Researcher: This site on an FCD domain protein from Paracoccus sets exposed nonpolar side chains among charged ones, mostly acids. A binder has to cover the greasy part without burying charges unpaired.

The target is: MSPDPSRSTDPTALLDQFEALGEISALCATLAARRAPLAEMQALEDLVNRIEEADPHAFRQASLDLHDRICRLTKNAELGGLAAGLRTRLAPLWPVWPVGDDRRQRAMHEYRALAEAICDRDEDQAAIVMRGHLRALSREVLFTAGVCPTDLV

The starting minibinder, of 74 residues, is: NWRRRQRRFLRFLRRQLAREEAAPDPDSRSHRKARRFIRIALEAISREDDPDQLARKIAFTRRRLARYEAARAA

Predicted starting complex, target first:
């Protein structure tokens, strides 16, 4: 029932999980940019607009939903499953930011850049933005836990 | 008649594609991006048989084209 406490306090495990999520999600963004049909580009844009207006808890959930949608746009259930498994384990650590928080505003810029790259069929840019977003997120989560990712590598 | 709207918008997109191909630097990232999007829109819109979905696709396509134009003016 409870999460694995050793995983929650093990900085090496958290670093590995975020690194794996970052790389798999970047590949998901690449394939989403390659494969999203016009109607799904529109739906992605609409989702990003809704995230911007959400209260802090809804923002967190909508952010997770955005990642799920991008994984579905890959049309590869195996990749989607790997990313979803990691996100489910890391979801309790996903931050809740107040409206107006600089980190929330940065994430919103990243989400819009990601949607733009996917709509532009720009596979490399989609991967770069996704990887950078998750790298920044992981640094904040690990920093709050007293771990510096650079020191562990 | 929504089929007339569809045919008219496809003609507009073909004109926009020709403009992008005739640009002074047509191989720039900006013009390649626009041409790629216009081709995707042409295919999706030409195959659309639902008037409501057609209207949504037209509106989205116009917004994207406007963004490409605005980005060039900046």
């Amino acid at each position: 029932m409870s999460p694995d406490p050793s995983r929650s306090t093990d900085p090496t495990a958290l670093l590995d999980q975020f690194e794996a999520l970052g790389e798999i999600s970047a590949l998901c963004a690449t394939l989403a940019a390659r494969r999203a049909p016009l109607a799904e580009m529109q739906a992605l844009e609409d989702l990003v607009n809704r995230i911007e207006e959400a209260d802090p808890h809804a923002f967190r959930q909508a952010s997770l939903d955005l990642h799920d949608r991008i994984c579905r746009l890959t049309k590869n259930a195996e990749l989607g499953g790997l990313a979803a498994g990691l996100r489910t384990r890391l979801a309790p650590l996903w931050p809740v930011w107040p409206v107006g928080d600089d980190r929330r505003q940065r994430a919103m810029h990243e989400y819009r850049a990601l949607a733009e790259a996917i709509c532009d069929r720009d596979e490399d840019q989609a991967a770069i933005v996704m990887r950078g977003h998750l790298r920044a997120l992981s640094r904040e989560v690990l920093f709050t836990a007293g771990v510096c990712p650079t020191d562990l590598v | 008649n929504w089929r007339r709207r569809q045919r008219r918008f496809l003609r507009f997109l073909r004109r926009q594609l020709a403009r992008e191909e005739a640009a002074p630097d047509p191989d720039s990232r900006s013009h390649r991006k626009a041409r790629r999007f216009i081709r995707i829109a042409l295919e999706a819109i030409s195959r659309e048989d639902d008037p409501d979905q057609l209207a949504r696709k037209i509106a989205f396509t116009r917004r994207r084209l406007a963004r490409y134009e605005a980005a060039r003016a900046a």

How do they meet?

Modeller: Every structure and binding verdict here is computed, and none is measured. The binder uses its second and third helices. Its Phe37, Ile40 and Phe60 gather around the target's Leu38 and Met41, while its arginines and Lys33 pair with the target's Glu45, Glu116, Asp120 and Asp122. Each mutant is compared with the parent, the best design so far.

Researcher: Take Lys33→Ala and Ala41→Trp in the binder's second helix, with Arg56→Tyr in its third.

Modeller: That mutant ranks worse. Lys33's salt bridge to the target's Asp120 is gone, and the binder sits differently. Trp41 lies against target His109 and Tyr56 against target Ile128 and Val129, away from the original patch. No single swap can be blamed.

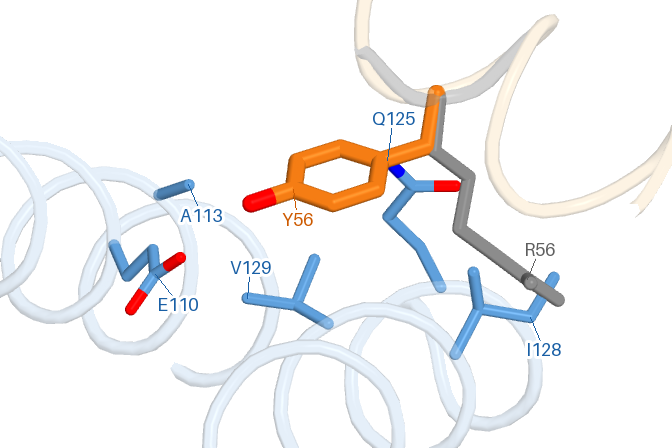
Arg56→Tyr near target Ile128 and Val129, with the old binder laid onto the new pose, the old side chain gray, the new one orange and target residues blue. Only one of the repeated predictions is pictured each time, with dashes for its possible hydrogen bonds; a bond that most other predictions lack is treated as absent in the text.

Researcher: What about reversing a charge in the second helix, Arg36→Glu?

Modeller: It is predicted to be harmless. Arg36 rests on the target's loop residue Arg121 and hydrogen-bonds to its backbone. Glutamate gives up that bond but forms a salt bridge with Arg121, plausibly an even trade. The parent stays.

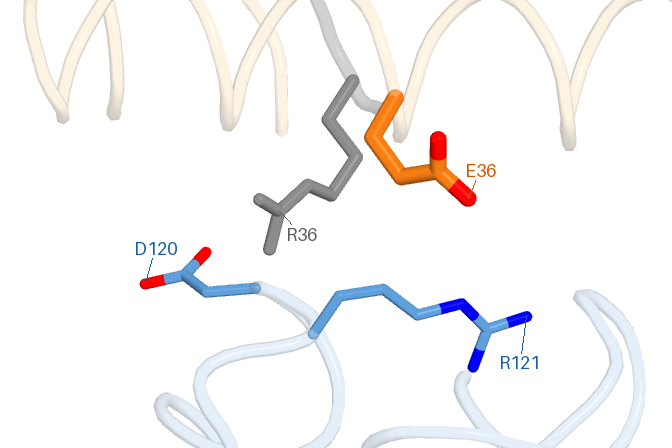
Arg36→Glu beside target Asp120 and Arg121.

Researcher: And Phe37→Tyr, Arg56→Glu and Arg63→Met together?

Modeller: The calculation strongly disfavors them. In the parent, Phe37 covers target Leu38 and Met41, and Arg63 pairs with target Glu45. The mutant has no reliable placement, so its contacts can't be read. Shedding positive charge against an acidic surface may contribute.

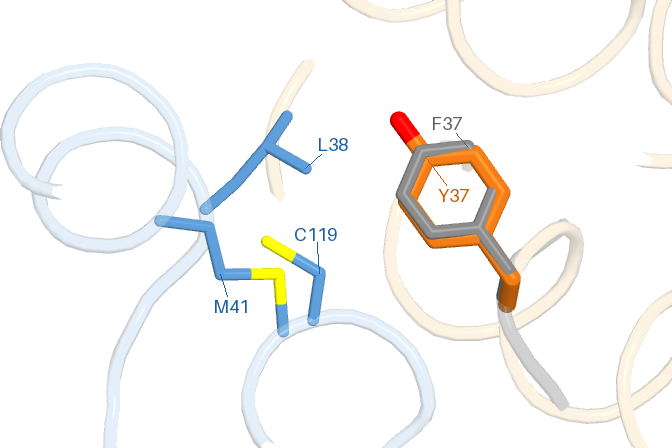
Phe37→Tyr near target Leu38, Met41 and Cys119, with the mutant laid onto the parent's pose.

Researcher: Suppose Arg63→Met comes with Phe37→Leu and Arg64→Gln.

Modeller: Predicted affinity decreases sharply. The binder shifts, and none of these residues holds on to the target. Phe37's packing goes, along with the third helix's salt bridges from Arg63 to target Glu45 and from Arg64 to target Glu116 and Asp120. These losses can't be weighed separately.

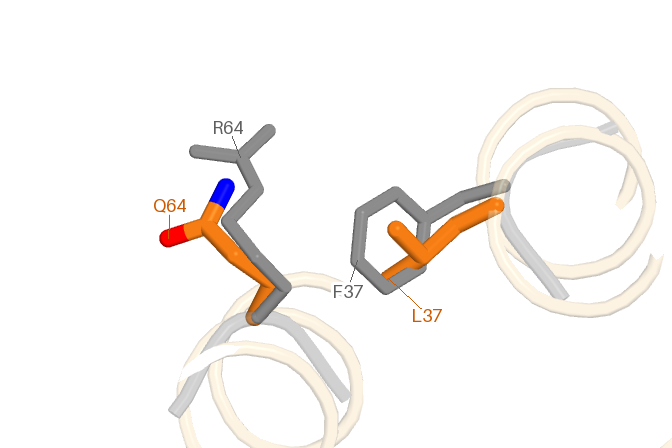
Arg64→Gln and Phe37→Leu, with the old binder laid onto the new pose and no target residue close enough to draw.

Researcher: What does Ala44→Gly do in the second helix?

Modeller: It ranks better and becomes the parent. Alanine's methyl presses on target Leu38, which glycine only grazes. But the binder's Ala41 and Ile45 now pack against that leucine, and its Lys57 reaches target Ala39. Glycine usually costs helix stability, yet here the room it leaves seems to let the surfaces settle closer.

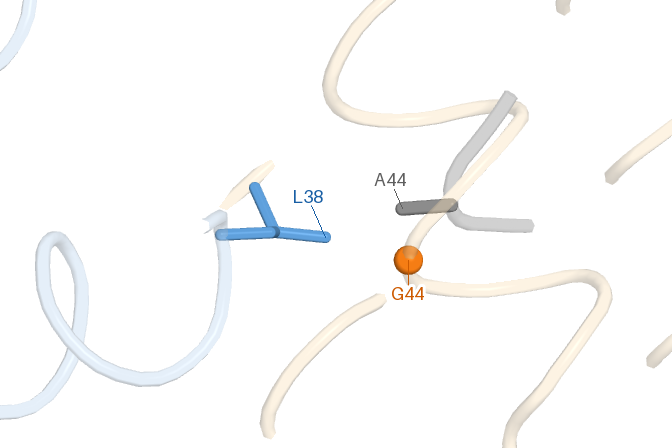
Ala44→Gly next to target Leu38.

Researcher: On the same helix, how about Lys33→Arg, Arg36→Lys and Ile40→Ser?

Modeller: The set is predicted to improve binding, and all of it is carried forward. Arg33 keeps the salt bridge to target Asp120. Lys36 still leans on target Arg121, without arginine's backbone hydrogen bonds. Ser40 trades isoleucine's packing on target Leu38, Met41 and Arg121 for a hydrogen bond to Arg121, and binder Tyr68 gains packing on Asp120. The credit belongs to the group.

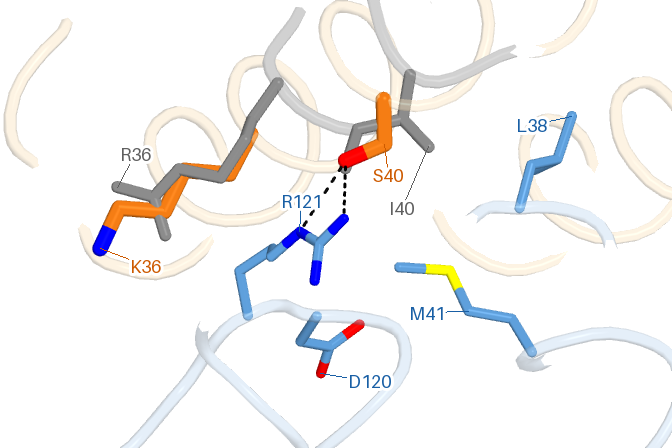
Ile40→Ser and Arg36→Lys among target Leu38, Met41, Asp120 and Arg121.

Researcher: In the third helix, consider Lys57→Arg, Arg67→Lys and Tyr68→Met.

Modeller: They rank far worse. Arg57 adds a hydrogen bond to target Gln42, but Lys67 loses arginine's salt bridges to target Glu45 and Glu116, and Met68 lacks tyrosine's hydrogen bond to target Asp120. Binder Arg33 also leaves Asp120 for target Asp122. Keeping a charge evidently needn't keep its pairings.

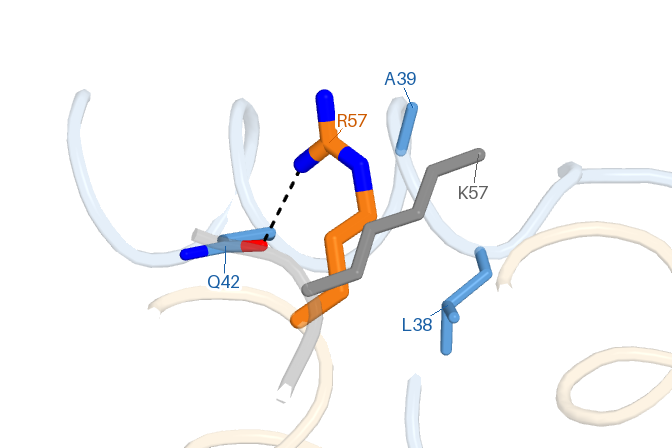
Lys57→Arg beside target Leu38, Ala39 and Gln42.

Researcher: And Arg64→Asn alone?

Modeller: It is predicted to be very harmful. Arg64 bridges the target's Glu116 and Asp120 and lies against its Cys119. Short, neutral asparagine makes no lasting contact, and the pose changes. I infer that arginine's reach and charge anchor the helix, which also fits the earlier mutant with glutamine here.

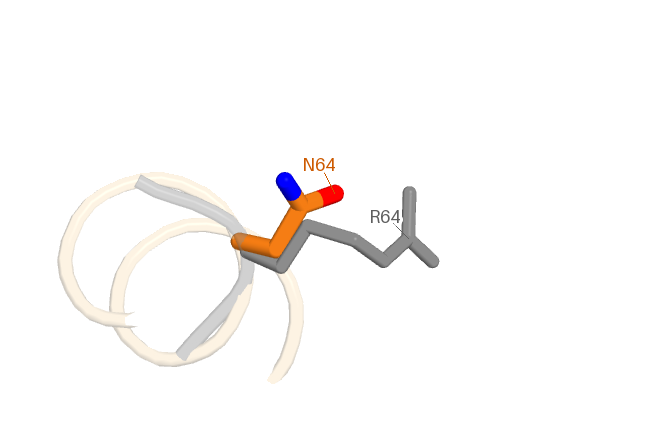
Arg64→Asn, with the old binder laid onto the new pose and no target residue near enough to show.

Researcher: What happens with a bigger ring in the third helix, Phe60→Trp?

Modeller: Predicted affinity decreases a great deal. Phe60 nestles among the target's Leu38, Met41, Gln42 and Glu45. Tryptophan stays there, reaches target Cys119 and hydrogen-bonds to Glu45. Those contacts don't explain the drop, though the larger ring may fit awkwardly.

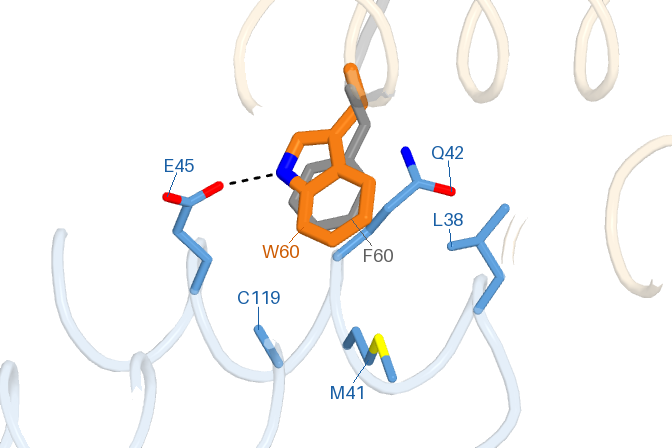
Phe60→Trp among target Leu38, Met41, Gln42, Glu45 and Cys119.

Researcher: And a smaller side chain, Phe60→Leu?

Modeller: That too is heavily disfavored by the calculation. Leucine retains none of the ring's packing, and the binder moves. Taken with tryptophan, this suggests the spot needs phenylalanine's particular size and flat shape.

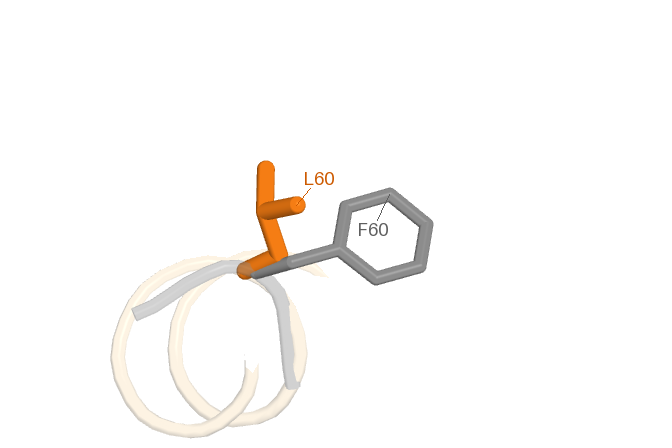
Phe60→Leu, with the old binder laid onto the new pose and no target residue within drawing range.

Researcher: How does Arg56→Lys fare?

Modeller: The ranking is essentially unchanged, so the parent stays. Either side chain only brushes target Gln42 from the third helix, leaving little to gain or lose.

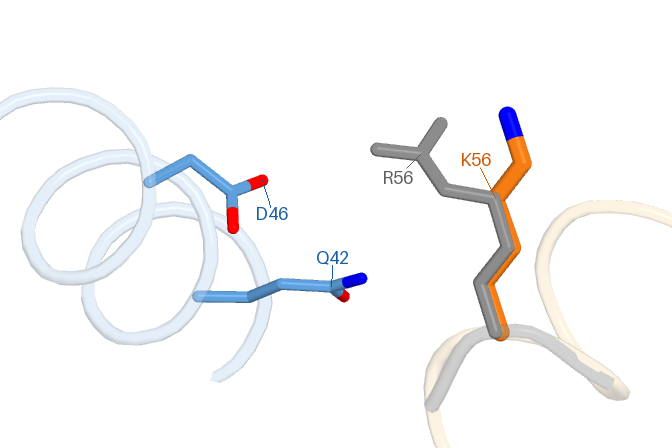
Arg56→Lys near target Gln42 and Asp46.

Researcher: And its neighbor, Lys57→Leu?

Modeller: That swap is predicted to be helpful and joins the parent. Lysine packs against target Leu38 with no salt bridge, whereas leucine covers the target's Leu38, Ala39 and Gln42. A branched nonpolar side chain probably suits this uncharged stretch better.

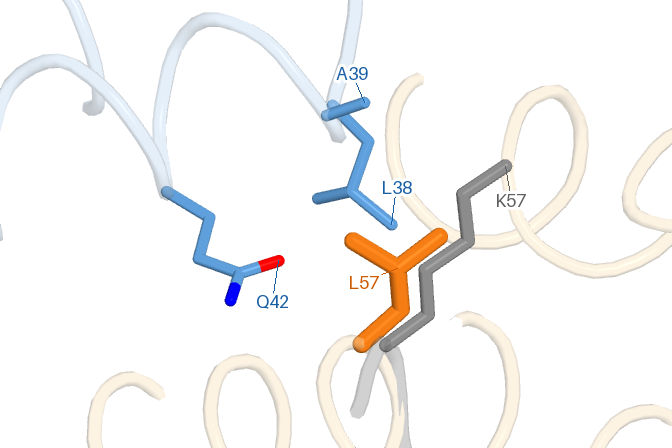
Lys57→Leu against target Leu38, Ala39 and Gln42.

Researcher: What of Lys36→Glu, Leu57→Ala and Phe60→Trp?

Modeller: This mutant ranks much worse. Glu36 still rests on target Arg121, but Ala57 scarcely reaches the surface leucine covers. Trp60 again hydrogen-bonds to target Glu45, whose salt bridge passes from binder Arg63 to Arg64. Tryptophan's showing alone makes it a likely contributor.

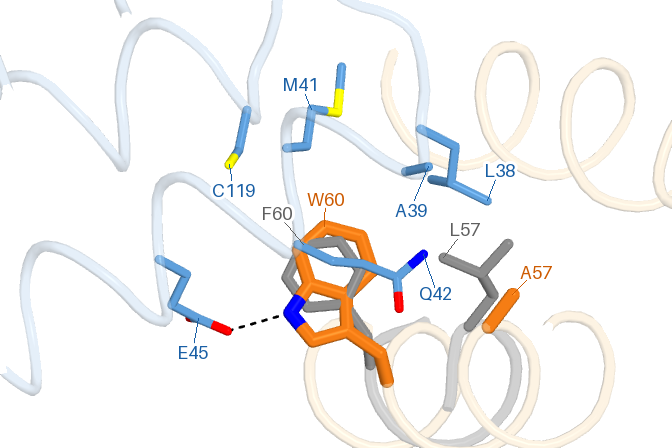
Phe60→Trp and Leu57→Ala near target Leu38, Ala39, Met41, Gln42 and Glu45.

Researcher: Take Arg29→Gln and Ile45→Met in the second helix, plus Phe60→Tyr.

Modeller: Together they are predicted to impair binding severely. Gln29 loses the salt bridge to target Asp122, which binder Arg33 picks up, and Met45 stays on target Leu38. Tyr60 keeps the ring's packing but hydrogen-bonds to target Glu45, which again switches from binder Arg63 to Arg64. A polar ring may disturb that network, though tyrosine isn't isolated here.

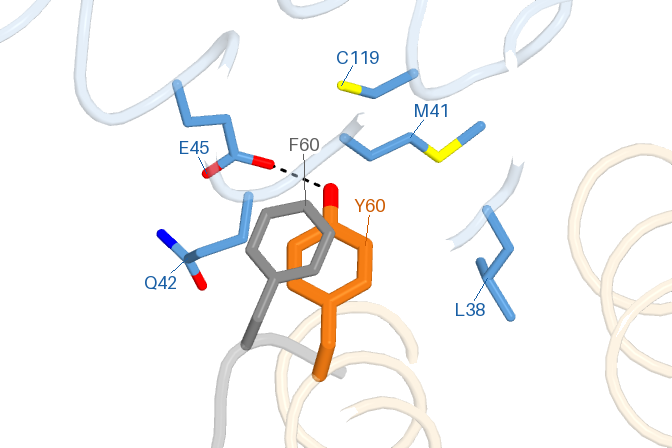
Phe60→Tyr among target Leu38, Met41, Gln42 and Glu45.

Researcher: What about the binder's Ile45→Gln by itself?

Modeller: The calculation disfavors it. Both side chains touch target Leu38, so the difference is presumably chemical: a polar amide is a poorer partner for leucine than a hydrocarbon is.

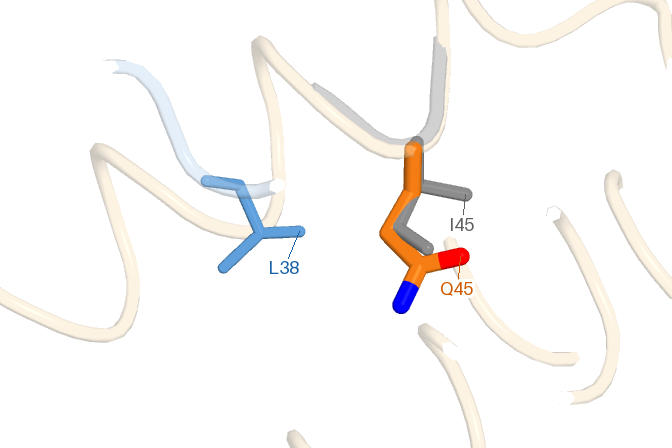
Ile45→Gln beside target Leu38.

Researcher: And Arg33→Tyr, Arg56→Gln and Phe60→Leu?

Modeller: Predicted affinity decreases steeply. The binder is displaced and none of the new residues engages the target, so Arg33's bridge to target Asp120 and Phe60's packing both vanish. Phe60→Leu displaces the binder even alone, so it could account for this.

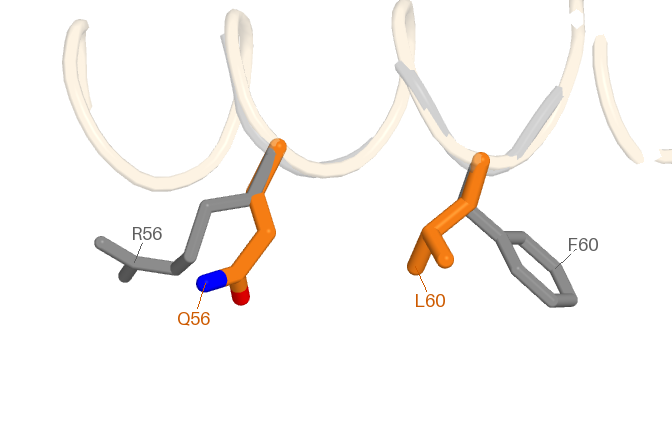
Phe60→Leu and Arg56→Gln, with the old binder laid onto the new pose and no target residue close enough to appear.

Researcher: How about Arg33→Lys, Lys36→Arg and Ser40→Val?

Modeller: The combination is predicted to be harmless but no gain, and the parent stands. Lys33 holds target Asp120, and Arg36 hydrogen-bonds to that residue's backbone. Val40 exchanges serine's hydrogen bond for packing on the target's Pro37, Leu38, Met41 and Arg121. This stretch appears to have more than one workable arrangement.

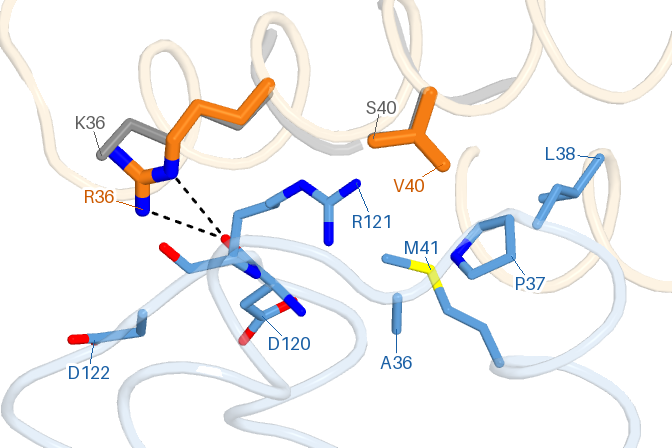
Ser40→Val and Lys36→Arg near target Pro37, Leu38, Met41, Asp120 and Arg121.

Researcher: What comes of Lys36→Met, Phe37→Trp and Tyr68→Ile?

Modeller: They are predicted to be highly harmful. Met36 remains on target Arg121, and Trp37 keeps phenylalanine's packing while adding a hydrogen bond to the backbone of target Cys119. But Ile68 loses hold of target Asp120, as does the salt bridge from binder Arg33, and binder Arg67 lets go of target Glu45. The weakened pairing with these acids may outweigh the new bond.

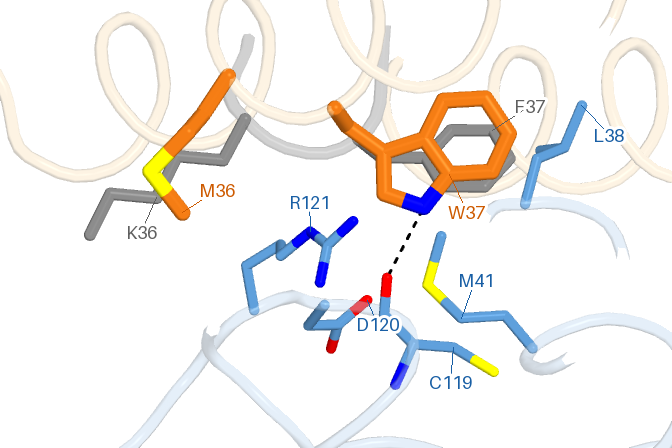
Phe37→Trp and Lys36→Met around target Leu38, Met41, Cys119, Asp120 and Arg121.

Researcher: And Phe37→Tyr on its own?

Modeller: It ranks worse. The ring still covers target Leu38 and Met41, but binder Arg64 slips off target Cys119, while binder Arg33 gains a bridge to target Asp122. The added hydroxyl shows no bond to the target and may be awkward to accommodate.

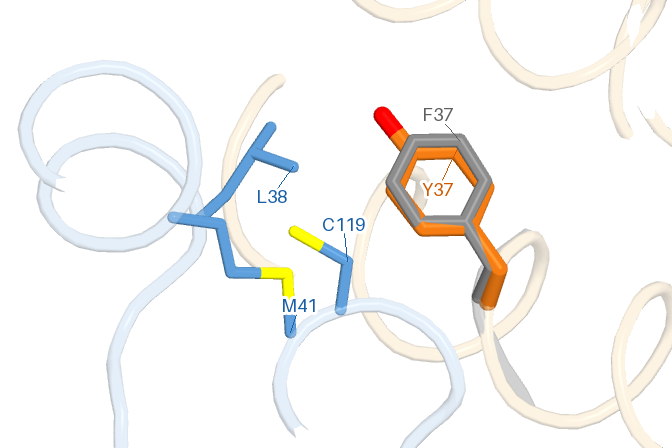
Phe37→Tyr by target Leu38, Met41 and Cys119.

Researcher: Which design comes out best overall?

Modeller: The one carrying Lys33→Arg, Arg36→Lys, Ile40→Ser, Ala44→Gly and Lys57→Leu. It ranks far better than the start, and its interface is predicted with confidence.

Its sequence is: NWRRRQRRFLRFLRRQLAREEAAPDPDSRSHRRARKFIRSALEGISREDDPDQLARLIAFTRRRLARYEAARAA

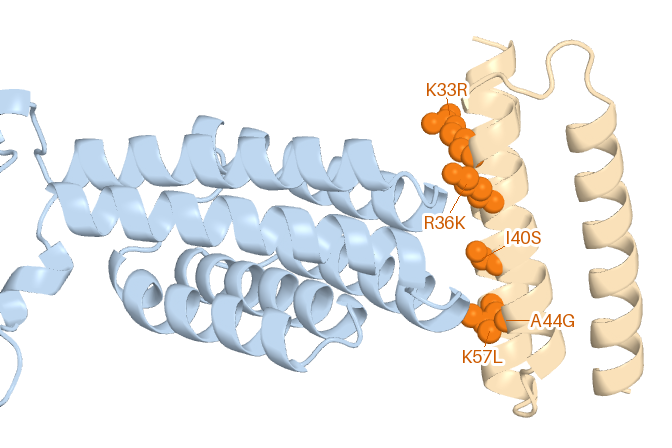
The whole final complex, with the target pale blue, the binder pale orange and side chains that differ from the start as orange spheres.

Researcher: So what does this target want from a binder?

Modeller: The predictions favor a close nonpolar fit around the target's Leu38 and Met41. On the binder, that means phenylalanine at 60 and 37, leucine at 57, isoleucine at 45 and room left by glycine at 44. For the target's acids they favor the binder's Arg64 most clearly. Arg29, Arg63, Arg67, Tyr68 and a positive residue at 33 also look worth keeping, though they change only in combinations. Binder positions 36 and 40 seem more forgiving, and 56 accepts lysine or arginine. The predictions argue against resizing Phe60, adding polar groups at binder positions 37 or 45, and replacing Arg64 with a short neutral residue. An extra hydrogen bond is no guarantee that predicted affinity increases.